Q: The target is a YegP family protein from Pseudomonadaceae: MRARYEIHKTEGTGWFFQLKTADNQVMLRSEIYKTLSGCINGIESCREHSPYDRFYNRSDDSLRFTFHVRASNNRAISQGRECASADEREIVIGVVKRYAPIAQIMDCTN

The starting binder is a nanobody, numbered sequentially along its chain: DVQLQESGGGLVQAGGSLRLSCAASGSISRIKVMGWWRQAPGKEREFVARITDDGDISLADSVKGRFTISIDSAENTLALQMNRLKPEDTAVYYCFAIGLRDYWGQGTQVTVSS

A: All structures and binding effects here are model predictions, and experiments might show something different.

Q: In the first round, how do S58K and I98V affect the binder's recognition of the target?

A: Predicted recognition is essentially the same, so the starting design remains the parent, the best design so far. In CDR2, Ser58 only grazes the target's Glu48, whereas Lys58 forms a salt bridge with it and hydrogen bonds to the target's His49 and Ser72. In CDR3, the smaller Val98 keeps Ile98's packing against the target's Ile40 and Glu44. The binder's Asp102 now lies near Glu44, and that like charge may offset the gains.

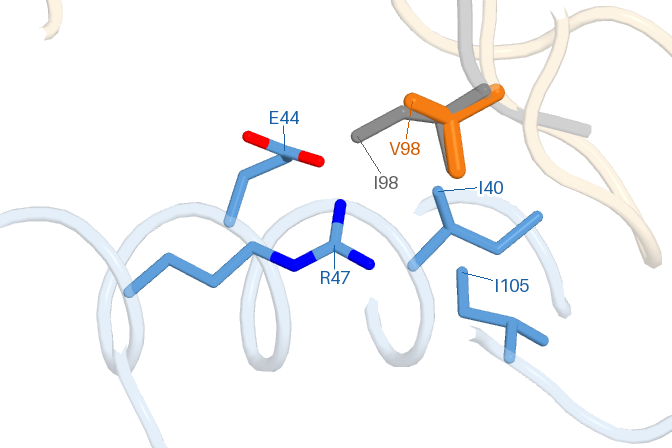
I98V beside the target's Ile40, Glu44, Arg47 and Ile105, with the old side chain gray, the new one orange and target residues blue. Only one of the repeated predictions is pictured each time, with dashes for its possible hydrogen bonds; some don't hold up in repeat predictions, and the text doesn't count them.

Q: True or false: a variant with V33K and D102T would outperform the parent.

A: False, it is predicted to underperform. The parent's Val33, in CDR1, rests against the target's Ile40. Its Asp102, in CDR3, forms a salt bridge with the target's Arg47, and both packs against Ile105 and hydrogen bonds to its backbone. The variant has no reliable pose, but adding charge at a hydrophobic contact and removing it from a salt bridge could each hurt.

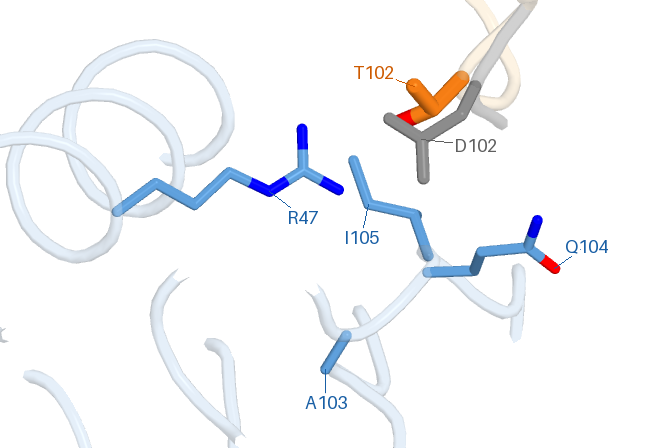
D102T laid onto the parent's pose, near the target's Arg47 and Ile105.

Q: Do L100F and D102T improve complementarity with the target?

A: No, predicted binding worsens, and the binder cannot be placed with confidence. Leu100, in CDR3, lies against the target's Leu36 and Asp107. Phenylalanine might be too bulky there, but the missing charge at binder position 102 could equally be responsible.

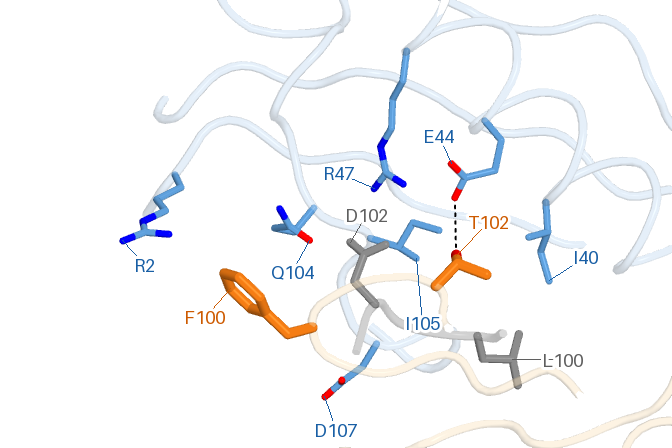
L100F and D102T, with target residues including Arg47, Ile105 and Asp107.

Q: Claim: S58E makes a better binder than the parent. Agree or disagree?

A: Disagree; it is expected to bind worse, and its pose is uncertain. Glutamate probably repels the target's Glu48, which Ser58 brushes and which Lys58 paired with earlier.

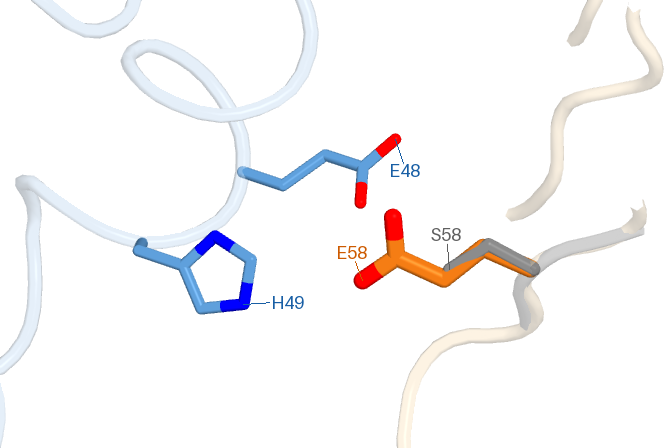
S58E laid onto the parent's pose, beside the target's Glu48 and His49.

Q: Is L100N deleterious to binding?

A: Yes, it is predicted to be, and no dependable pose emerges. Asparagine is shorter and more polar than leucine, so it likely gives up the hydrophobic contact with the target's Leu36.

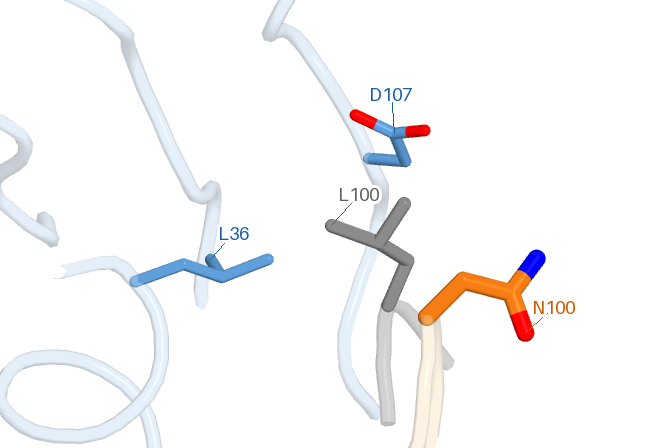
L100N laid onto the parent's pose, near the target's Leu36 and Asp107.

Q: Can you help me understand what R50H and I98H do to recognition?

A: Predicted recognition suffers. Arg50, in CDR2, lies along the target's Glu44 and forms a salt bridge with Glu48. Histidine is shorter and mostly neutral, a poor substitute there, and at binder position 98 it brings a polar ring to the target's Ile40. With paired changes and no trustworthy pose, either could be the cause.

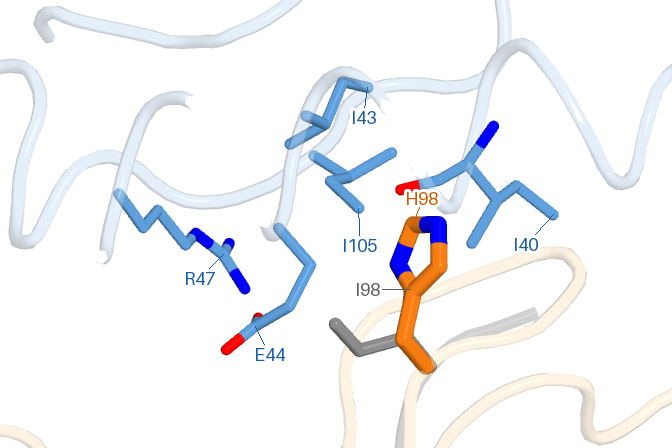
I98H laid onto the parent's pose, near the target's Ile40, Glu44 and Arg47.

Q: True or false: T52R with D102N would beat the parent.

A: False, it falls short in the predictions and lacks a convincing pose. Thr52, in CDR2, makes only light contact with the target's Asn41, and arginine may crowd that spot. Asn102 keeps aspartate's shape without the charge that attracts the target's Arg47. The two effects cannot be separated.

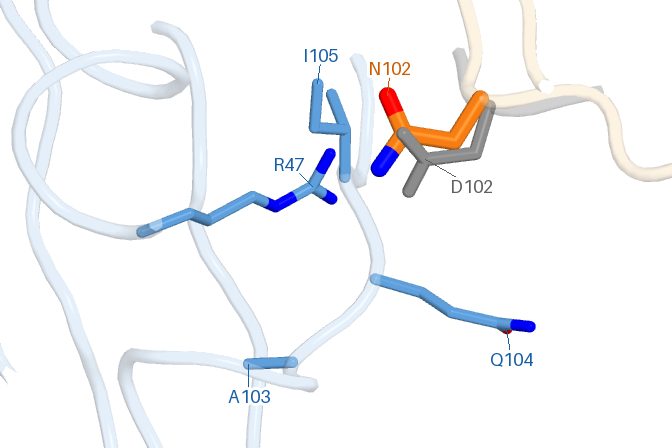
D102N laid onto the parent's pose, near the target's Arg47 and Ile105.

Q: Does D53S improve the fit to the target?

A: Yes, predicted binding improves greatly, and this variant becomes the parent. In CDR2, both Asp53 and Ser53 just skim the target's Ser37, but the binder's neighbouring Asp54 gains a hydrogen bond to it. Meanwhile Asp102 loses its contacts with the target's Ile105 and sits near Glu44. The loop may settle better, though these contacts don't explain so large a gain.

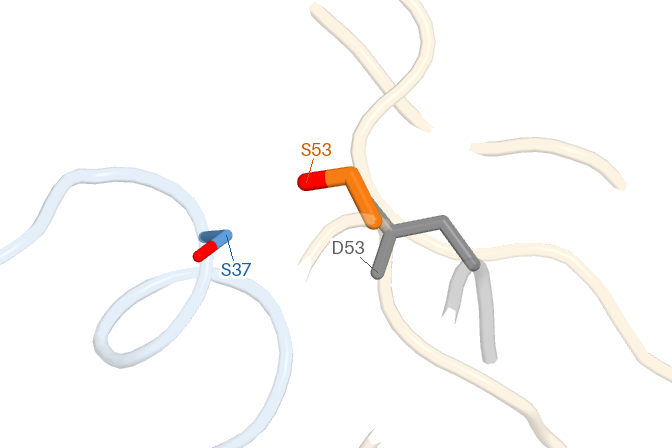
D53S beside the target's Ser37.

Q: Claim: K32V binds better than this parent. Agree or disagree?

A: Disagree; modelled binding is far worse. Val32, in CDR1, touches the target's Ser37 and Ile40 just as Lys32 does, but other contacts shift. The binder's Val33 moves from Ile40 to Glu44, and Arg50 loses the target's Asn41 and Ser45. New hydrogen bonds from the binder's Ser58 and Asp102 evidently don't compensate. Lysine's long chain may help seat the binder on this target helix.

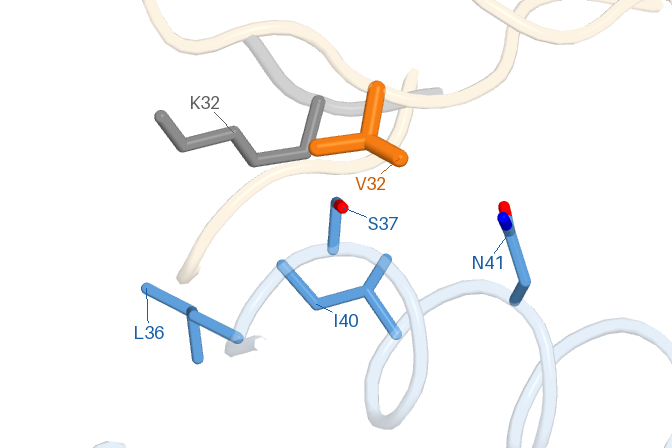
K32V among the target's Leu36, Ser37, Ile40 and Asn41.

Q: Are R30S and D54E harmful to binding?

A: No, together they are predicted to help, and both carry into the new parent. Neither Arg30 nor Ser30, in CDR1, makes a lasting target contact. Glu54 keeps Asp54's hydrogen bond to the target's Ser37, and the binder's Lys32 gains packing against the target's Leu36. Glutamate's extra reach may ease the fit, but neither change is tested alone.

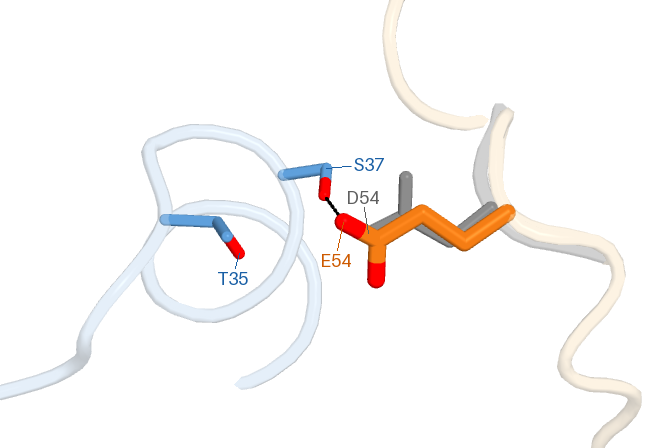
D54E near the target's Thr35 and Ser37.

Q: What effect does D102Q have on recognition?

A: Predicted recognition suffers badly. The binder's Gln102 still reaches the target's Arg47, but a hydrogen bond replaces the salt bridge. Since this is the only change, it suggests that the negative charge matters, even with the target's Glu44 nearby.

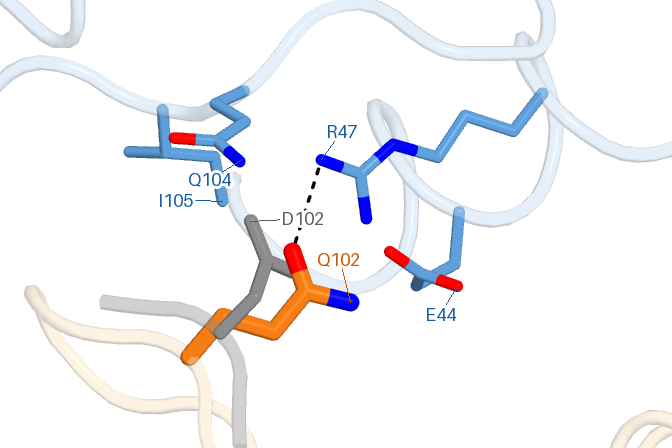
D102Q with the target's Glu44, Arg47, Gln104 and Ile105.

Q: True or false: S53F with D102T would outperform the parent.

A: False, it is expected to do far worse, and no pose is reliable. Phe53 puts a large ring where serine lightly meets the target's Ser37. Thr102 cannot form a salt bridge with the target's Arg47, which alone might account for the drop.

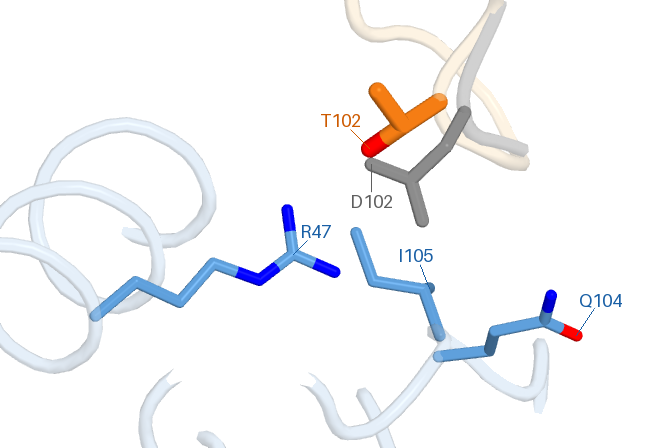
D102T laid onto the parent's pose, near the target's Arg47, Gln104 and Ile105.

Q: Does D102S improve complementarity?

A: No, computed binding worsens sharply, leaving the pose in doubt. Small serine now fares poorly here as well as the longer glutamine, which points to the lost charge opposite the target's Arg47 more than to size.

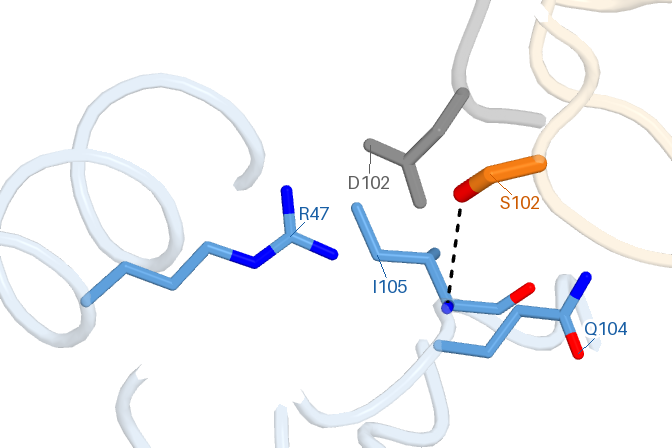
D102S near the target's Arg47, Gln104 and Ile105.

Q: Claim: E54Q with L100V makes a better binder. Agree or disagree?

A: Disagree; it is predicted to bind much worse. Gln54 loses glutamate's hydrogen bond to the target's Ser37, only brushing it and Thr35. The shorter Val100 no longer reaches the target's Leu36 and merely grazes Ile105 and Asp107. Both contacts loosen, so either change may contribute.

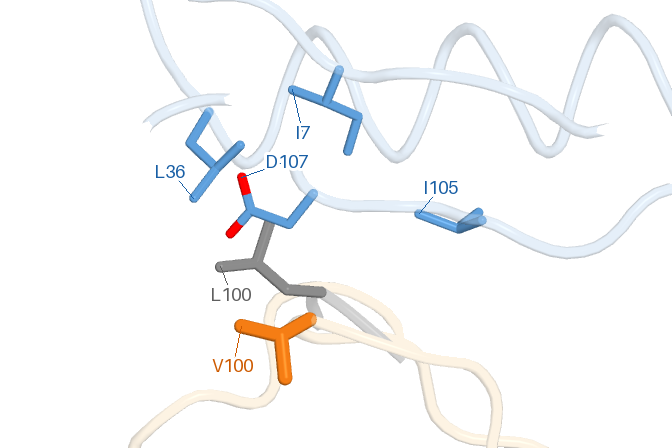
L100V with the target's Ile7, Leu36, Ile105 and Asp107.

Q: Is E54W deleterious?

A: Yes, strongly so in the predictions. Trp54 lies against the target's Ser37 and Asn41, but the hydrogen bond to Ser37 is gone. The binder's Lys32 also loses the target's Leu36, although Asp102 regains Ile105. This polar patch seems to suit a carboxylate, a strong hydrogen bond acceptor, better than a bulky ring.

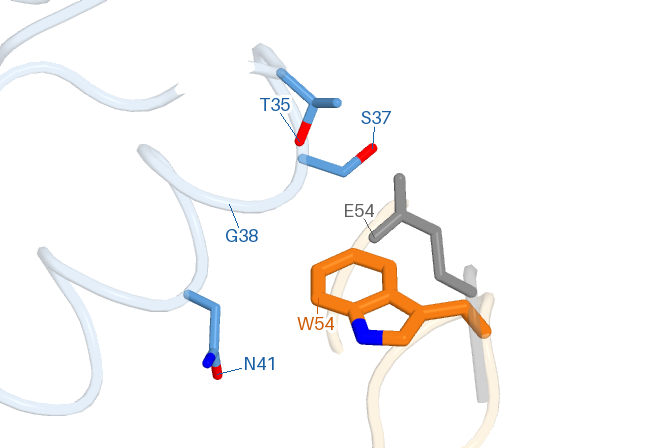
E54W near the target's Thr35, Ser37, Gly38 and Asn41.

Q: How do F96N and D102Q affect recognition?

A: Predicted recognition falls steeply. Phe96, in CDR3, packs against the target's Glu44, which the smaller Asn96 hardly reaches. Gln102 again offers the target's Arg47 only a hydrogen bond, and the binder's Lys32 and Leu100 both lose the target's Leu36. D102Q alone already costs a great deal, so the share due to F96N is unclear.

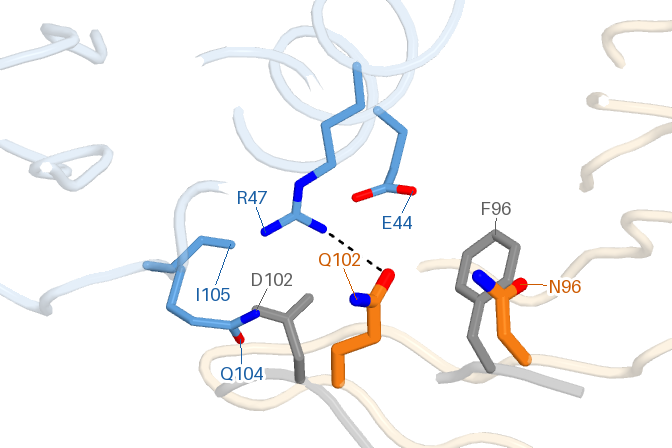
F96N and D102Q with the target's Glu44, Arg47, Gln104 and Ile105.

Q: True or false: S53D with G99N would outperform the parent.

A: True, it is predicted to, and both changes are kept. Asp53 now hydrogen bonds to the target's Ser37, while Glu54 gives up that bond and packs against Ser37 instead. In CDR3, Gly99 skims the target's Ile40 and Ile105, and Asn99 only Ile40. The binder's Lys32 loses the target's Leu36. Removing Asp53 helped earlier, so its value may depend on its neighbours, now including Glu54, though G99N could also supply the gain.

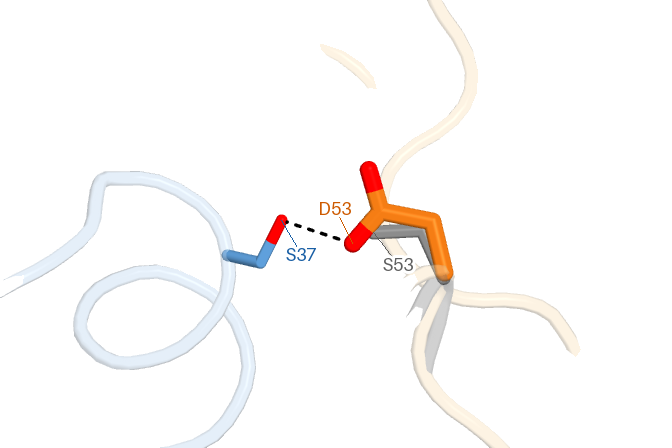
S53D beside the target's Ser37.

Q: Which design is best overall?

A: This last variant, which differs from the start by R30S, D54E and G99N. It has a confidently modelled interface and is predicted to bind far better than the starting design: DVQLQESGGGLVQAGGSLRLSCAASGSISSIKVMGWWRQAPGKEREFVARITDEGDISLADSVKGRFTISIDSAENTLALQMNRLKPEDTAVYYCFAINLRDYWGQGTQVTVSS

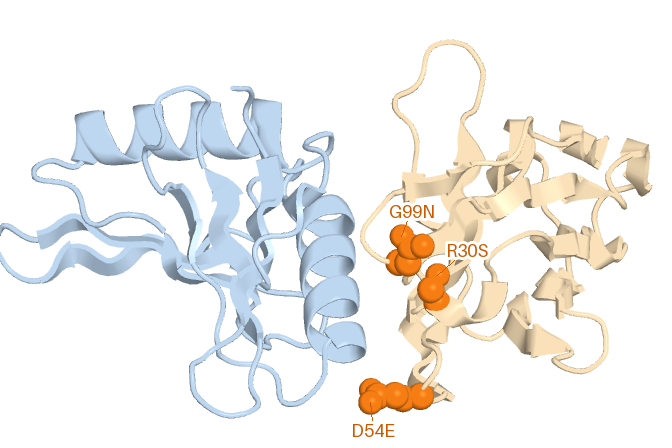
The final complex, with the target pale blue, the binder pale orange and side chains that differ from the start as orange spheres.

Q: What does this target want from a binder?

A: The predictions favor a binder that covers the target's helical face from Leu36 to Glu48 and matches its charges. The clearest preference is for the binder's Asp102 opposite the target's Arg47. The binder's Arg50 pairs with Glu48, while its framework residues Trp37 and Phe47 pack around this end of the helix.

Along the helix, the favored designs keep the long Lys32 and hydrophobic Val33, Phe96 and Ile98 against the target's Ile40 and Glu44, though Val98 appears tolerated alongside Lys58. Leu100 reaches the target's Leu36 and Asp107. Near the target's Thr35 and Ser37, hydrogen bond acceptors are favored, with the binder's Glu54 bonding to the first and Asp53 to the second in the final design.

The predictions argue against a neutral residue at binder position 102, glutamate at 58, valine at 32, a bulky ring at 54 and a short polar side chain at 100.